A tyrosine on one strand of the target, a PadR family transcriptional regulator from Eubacteriales, lies among several side chains of the nanobody examined here. All structures and binding outcomes below are computer predictions, not measurements.

Target sequence: MFDQAQLRKGTLEGCILKIIDREPTYGYAIATTLRDSGFADLTEGTLYPLLLRLERKGLIAAEYRAGSGGPSRKYYRLTPDGVQYLNEFTEAWQNASDTVNRILHDKEG

Starting nanobody: EVQLVESGGGLVQAGGSLRLFCAASGFTVSDYAISWLRQAPGKRREWVALIDSAGLTAYADSVKDRFTISRDNAKNTVSLQMNSLKPEDTAIYFCARYSGRLGVVNMEDIAYWGQGTQVTVSS

Structure prediction before any mutation:
Amino acid sequence: MFDQAQLRKGTLEGCILKIIDREPTYGYAIATTLRDSGFADLTEGTLYPLLLRLERKGLIAAEYRAGSGGPSRKYYRLTPDGVQYLNEFTEAWQNASDTVNRILHDKEG
Amino acid sequence: EVQLVESGGGLVQAGGSLRLFCAASGFTVSDYAISWLRQAPGKRREWVALIDSAGLTAYADSVKDRFTISRDNAKNTVSLQMNSLKPEDTAIYFCARYSGRLGVVNMEDIAYWGQGTQVTVSS
Repeated sequence: MFDQAQLRKGTLEGCILKIIDREPTYGYAIATTLRDSGFADLTEGTLYPLLLRLERKGLIAAEYRAGSGGPSRKYYRLTPDGVQYLNEFTEAWQNASDTVNRILHDKEG
Repeated sequence: EVQLVESGGGLVQAGGSLRLFCAASGFTVSDYAISWLRQAPGKRREWVALIDSAGLTAYADSVKDRFTISRDNAKNTVSLQMNSLKPEDTAIYFCARYSGRLGVVNMEDIAYWGQGTQVTVSS
């Protein structure tokens, strides 16, 4: 059985960065968007370590925004390094997908 | 067993300082978001400060620039340095751990509370 998780690990961080690039957002909203886009089996156990890693790498920054009676959610935004990383990922993904598709759809030799 | 034990409370003059400590057992403090909350006589419990697993901090407007939350991972403790204390800071102070890890830190997501430590600020 093919392990789809290997494909997802290479691309999921880029998808997370793109979702945050649209507007500052929070973990539950990111999870919902990813599930709705086709990562239907995504769990908090998969998403949380990725968000923490991106934060520790300095690709995203966070703040807590107040709700009534105190803070309610951790909001993320891209840093300048995060924007650059997303741009590089987008180009690299395009090149990689073109190469793989050429090979997979190539007729006999 | 998860436990949170607060200490360091006491009586202090207005303008003074205190440092509170929260000793955690049964879990690693750096894996969770931890808050200080307080409850003045006759009032609802209110949020004061937070530190999360990434080390990000947040403060209520009423204590910003006067209070500092920090974490000592070697001792498995969280502390609250309280400077420039005012009589309205008089309250029982509680240490609390949240249940979730996706950055949801609503009051209803608090899973564990300490017993509290009394801080009294006289004018």

Numbering runs sequentially along each chain, without an antibody scheme. The tyrosine is target Y64, surrounded by binder L50, D52, L56 and A58 of CDR2 and V105 of CDR3. CDR3 also pairs its backbone with target strand residues S72 and K74 and reaches a helix bearing E44 and Y48. Each variant makes replacements in the running best, initially the starting nanobody.

## Variant 1: N106D

N106D, in CDR3, is predicted to be neutral. The asparagine rests against target S72, whereas the aspartate finds no lasting partner, which suggests that this contact contributes little. The starting design stays.

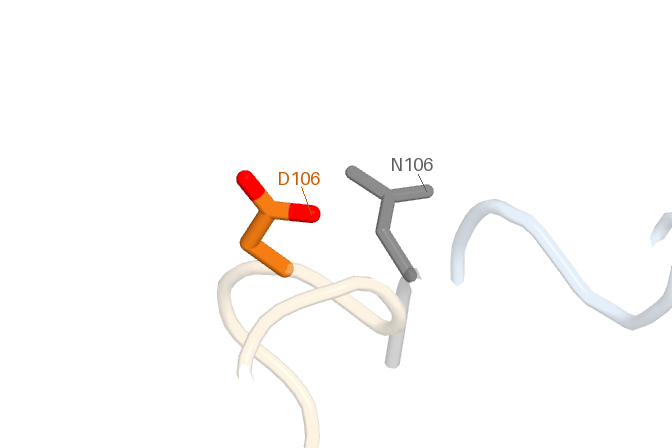
N106D with the old binder laid onto the new pose, in a scheme of old side chain gray, new orange and target residues blue, though none is near enough to draw here. Here and below, any dashes link polar atoms that lie close in one sampled model; the text follows the consensus of the predictions, so the two can differ.

## Variant 2: V104H + N106W

The CDR3 pair V104H + N106W scores below the running best. V104 only grazes target S72; H104 lies against target Y48, and W106 hydrogen-bonds to the S72 backbone. However, binder G103 and V105 lose their backbone bonds to target K74 and S72. The larger side chains seem to gain contacts at the expense of strand pairing.

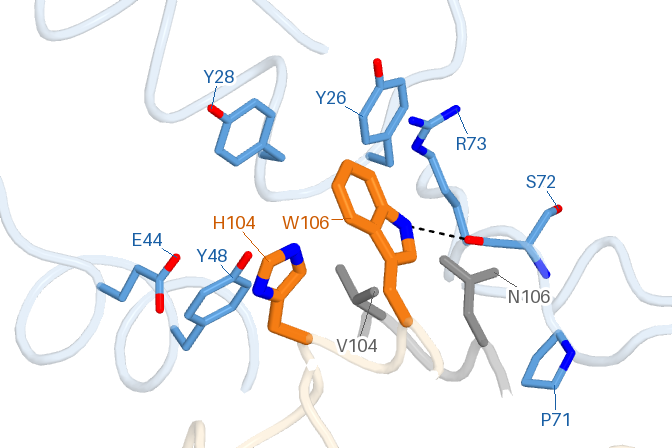
V104H + N106W among target residues including Y48, S72 and R73.

## Variant 3: S53D

S53D, in CDR2, is expected to leave affinity about the same and is not kept. The serine's hydrogen bond to target Y48 gives way to a backbone hydrogen bond with target R56, apparently an even trade.

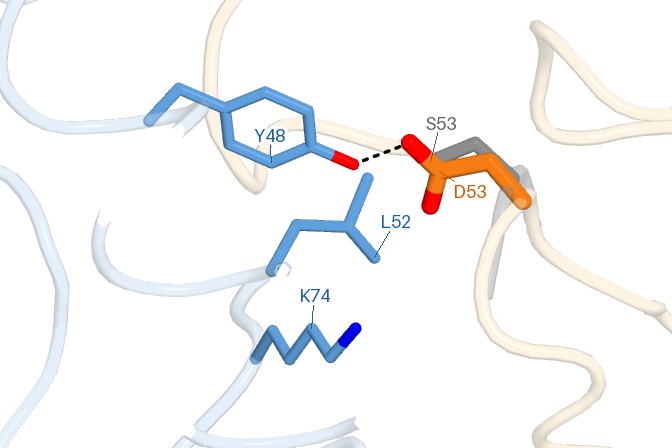
S53D beside target Y48, L52 and K74.

## Variant 4: L50W + A54R

Together, the CDR2 replacements L50W + A54R are predicted to impair binding severely. Beforehand, L50 sits against target Y64, and A54 brushes target L52, E55 and K74. The variant cannot be placed reliably on the target. Crowding is plausible, but this pair cannot show which larger side chain is responsible.

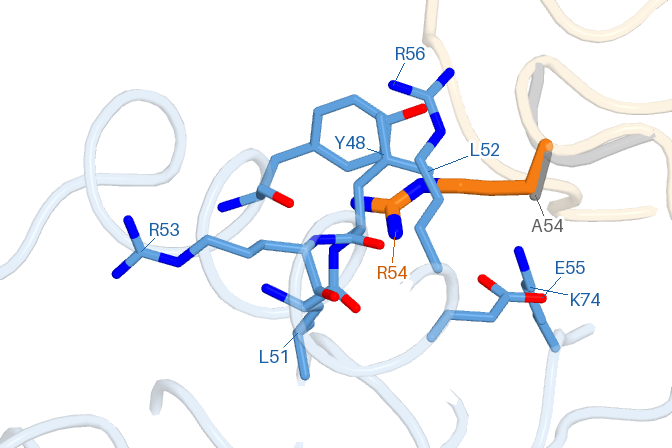
A54R laid onto the earlier design's pose, near target residues including L52, E55 and R56.

## Variant 5: S53P + N106G

S53P + N106G, in CDR2 and CDR3, is expected to enhance affinity. P53 gives up the serine's hydrogen bond, packs against target Y48 and L52, and makes a backbone bond to target R56. G106 only skims target P71 and S72. Elsewhere, binder D31 gains a backbone bond to target Y48, and binder A54 meets target E55, although binder D52 now lies near that like charge.

Proline's rigid, nonpolar ring plausibly suits this helical surface, but neither replacement is isolated. Both enter the running best.

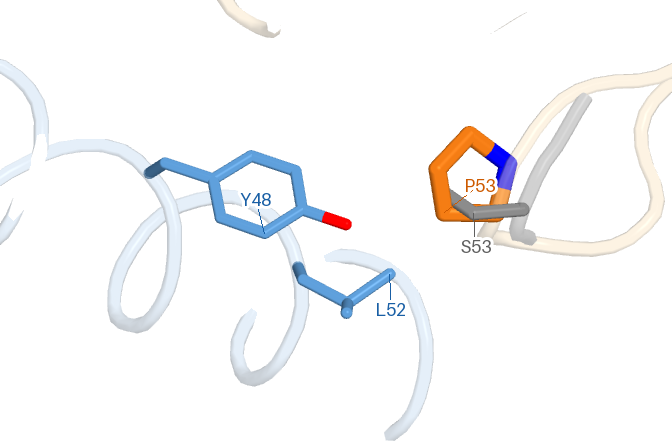
S53P with target Y48 and L52.

## Variant 6: G100N

With G100N in CDR3, the design scores level with the running best, which stays unchanged. Glycine and asparagine alike scarcely reach target E44, so the added amide appears to have little to do.

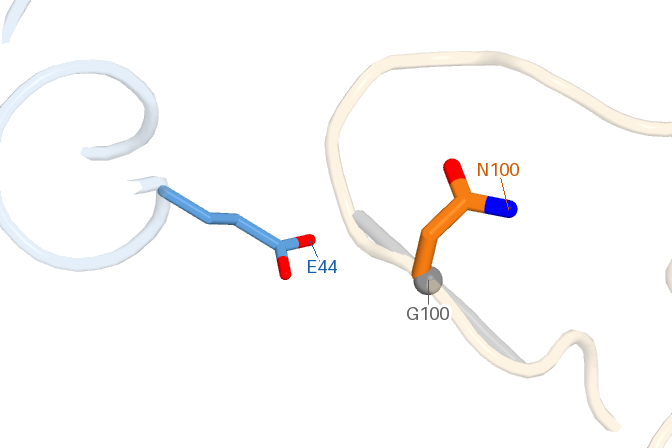
G100N near target E44.

## Variant 7: P53A + G106P

P53A + G106P is predicted to be deleterious. A53 keeps the contacts with target L52 and R56 but not Y48, while position 106 remains peripheral. The binder shifts, and its D31, R101 and L102 lose contacts with target Y48, E44 and G27, respectively. Either removing a ring from CDR2 or adding one to CDR3 could be the cause.

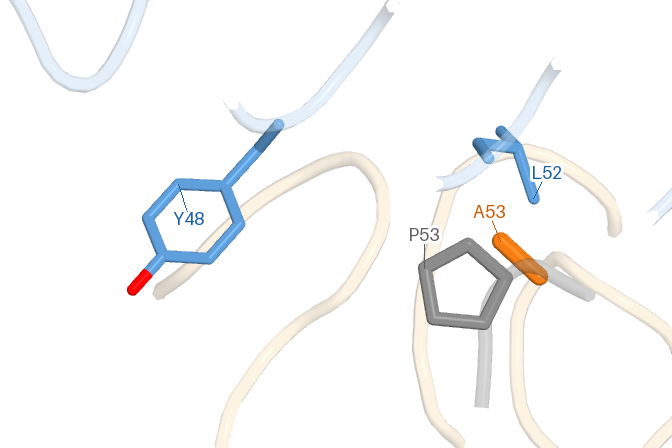
P53A alongside target Y48 and L52.

## Variant 8: R101P + A111G

No clear change in affinity is expected from R101P + A111G in CDR3, and neither is retained. P101 still lies against target E44 and Y48 but lacks the backbone bond to E44; position 111 has no steady contact either way. Binder D31 also loses its bond to Y48, and P53 its packing. The contacts do not explain why these losses cost so little.

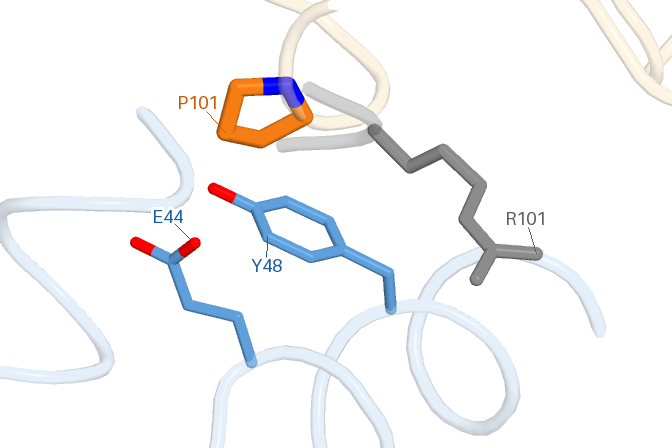
R101P with target E44 and Y48.

## Variant 9: L50W

On its own, L50W scores far below the running best. Leucine fits against target Y64, whereas tryptophan leaves no dependable binding arrangement, probably because its double ring is too large for the space. This replacement could account for variant 4, leaving the effect of A54R unknown.

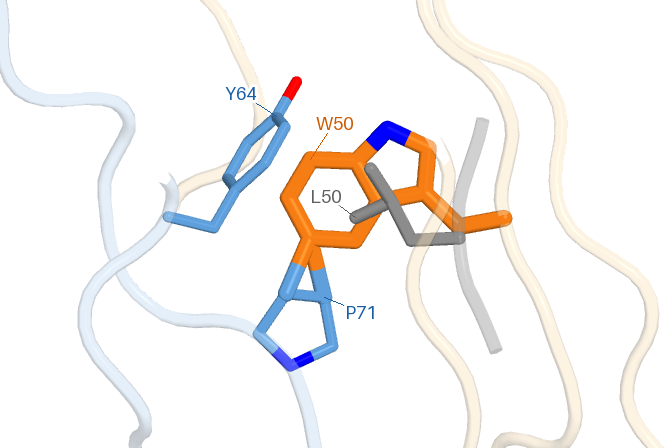
L50W next to target Y64 and P71.

## Variant 10: D52Y + G106N

D52Y + G106N is expected to be a much weaker binder. In CDR2, D52 lies against target Y64, hydrogen-bonds to it and forms a salt bridge with target K74, while G106 hardly meets the target. The variant yields no trustworthy complex. Since the starting design accommodates N106, the likelier cause is exchanging a compact acid for a bulky, uncharged ring.

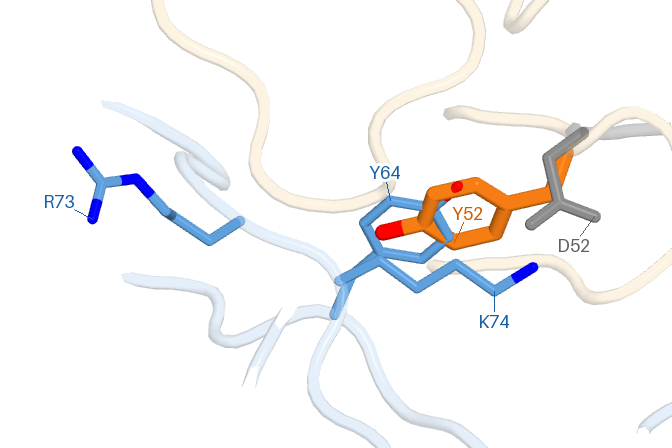
D52Y laid onto the earlier design's pose, with target Y64, R73 and K74.

## Variant 11: D52T + G103L

A large reduction in affinity is predicted for D52T + G103L, and again the binder's placement is uncertain. Threonine cannot reproduce the salt bridge to target K74. In CDR3, G103 pairs with the backbone of that same lysine, where a leucine may not fit. Either change might be enough.

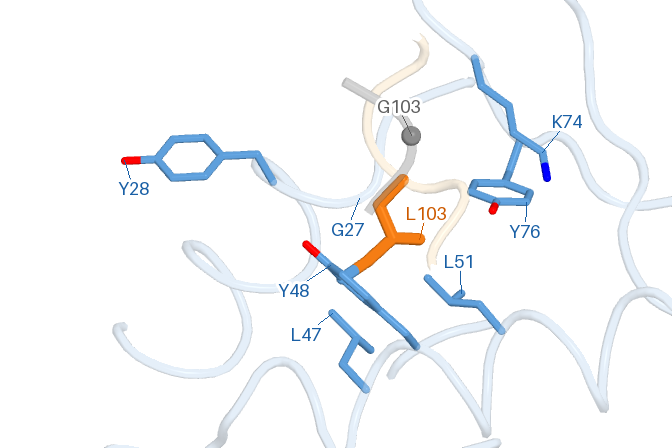
G103L amid target residues including L47, Y48, L51 and K74.

## Variant 12: G100N + V104D

G100N + V104D, both in CDR3, is predicted to improve binding. Two positions that hardly touched the target now rest against its Y28, and D104 forms a salt bridge with target R73. Because G100N alone scores level, the aspartate's charge pairing is the likely source of the gain, though the two may cooperate. Both are carried forward.

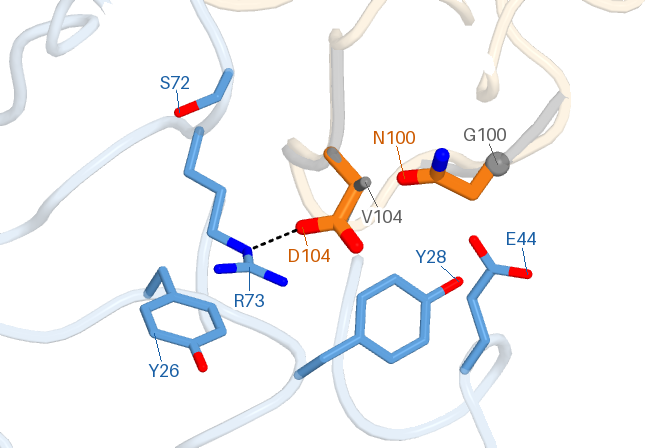
G100N + V104D with target residues including Y28, E44 and R73.

## Variant 13: A33F

A33F, in CDR1, scores above the running best and is kept. Alanine scarcely reaches target Y64, but phenylalanine lies against both Y64 and K74, and binder V105 gains contact with target R73. The ring probably fills spare room between the tyrosine and the lysine's hydrocarbon stem.

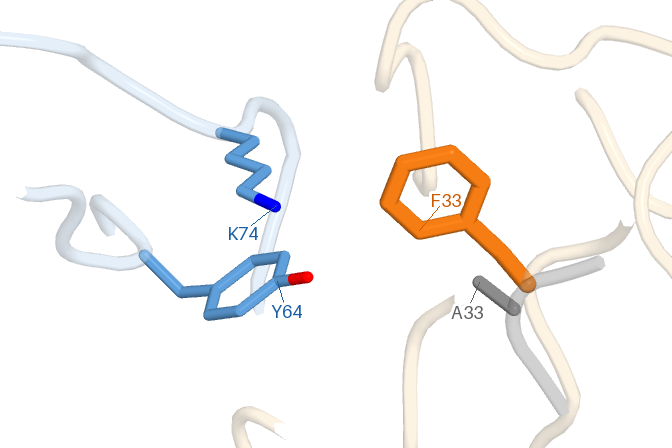
A33F with target Y64 and K74.

## Variant 14: A54E + R101N

A54E + R101N, in CDR2 and CDR3, is predicted to be strongly deleterious. Where A54 rests only on target E55, E54 adds target L52 and a salt bridge to R56, and binder L102 gains a backbone bond with target G27. Yet binder P53 loses its backbone bond to R56, and N101 keeps target Y48 but drops the bond to E44.

That last bond also disappears in variant 8 at little cost. Suspicion therefore leans toward placing a glutamate beside the acidic E55, although neither replacement is tested alone.

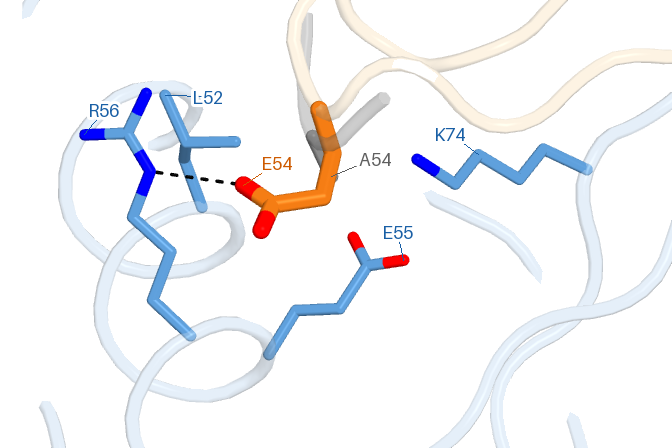
A54E among target L52, E55, R56 and K74.

## Variant 15: V105Q

V105Q, in CDR3, is expected to reduce affinity sharply. Valine nestles among target Y64, P71, S72 and R73 and pairs with the S72 backbone; glutamine retains only P71. Binder F33 also loses Y64, and G106 loses a backbone bond to S72 that it makes in the running best. A flexible, polar side chain seems unable to anchor the loop as valine does.

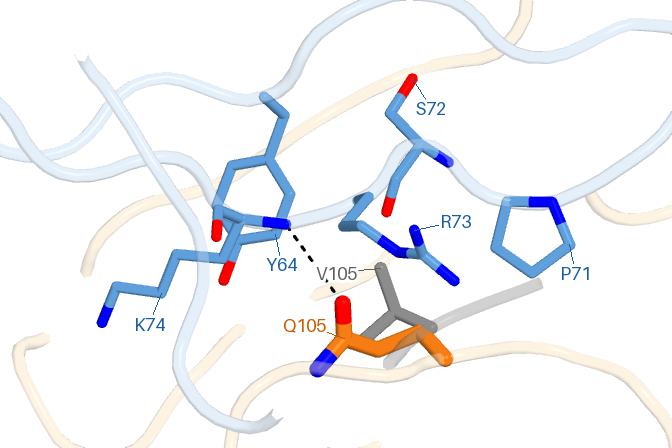
V105Q with target Y64, P71, S72, R73 and K74.

## Variant 16: S30R + R101E

S30R + R101E, in CDR1 and CDR3, is expected to be a weaker binder. S30 grazes target Y48, while R30 finds no stable partner. E101 stays against Y48 but loses the backbone bond to target E44, and binder G106 loses its bond to target S72. Repulsion between E101 and E44 would fit the tolerance of uncharged proline here, though S30R may contribute.

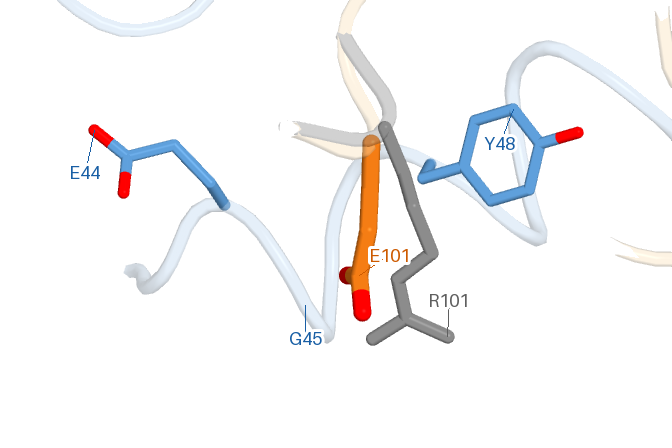
R101E near target E44, G45 and Y48.

## The resulting design

The overall best is variant 13, which carries A33F + S53P + G100N + V104D + N106G. It scores far above the starting nanobody, and its interface is predicted with confidence.

Final sequence: EVQLVESGGGLVQAGGSLRLFCAASGFTVSDYFISWLRQAPGKRREWVALIDPAGLTAYADSVKDRFTISRDNAKNTVSLQMNSLKPEDTAIYFCARYSNRLGDVGMEDIAYWGQGTQVTVSS

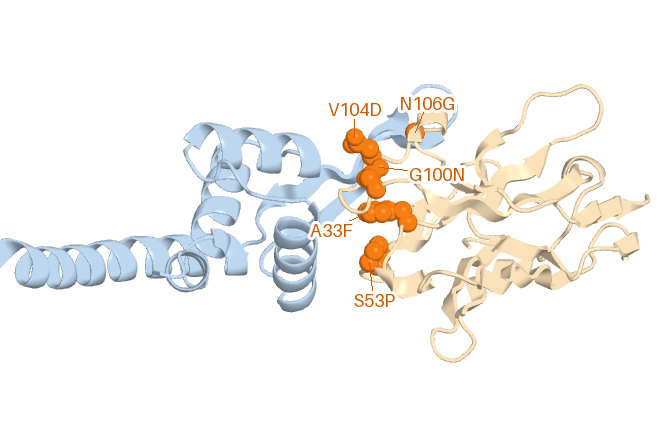
The final complex, with the target pale blue, the binder pale orange and side chains that differ from the start as orange spheres.

The predictions favor a closely fitted cluster around target Y64: an aromatic ring at binder position 33, leucine at 50, valine at 105, and an aspartate at 52 that also pairs with target K74. Binder L56 and A58 complete the cluster, while framework W47 covers target G70 and P71.

Along the target strand, they favor backbone pairing through binder G103, V105 and G106, with an acid at 104 facing target R73. Against the helices, the preferred design places proline at 53, alanine at 54 and leucine at 102.

The clearest things to avoid are tryptophan at 50 and glutamine at 105. Paired replacements also caution, less directly, against losing the acid at 52, enlarging 103, or placing acids at 54 and 101 beside the target's glutamates. Added contacts do not ensure better predicted binding, particularly when existing backbone hydrogen bonds are lost along the way.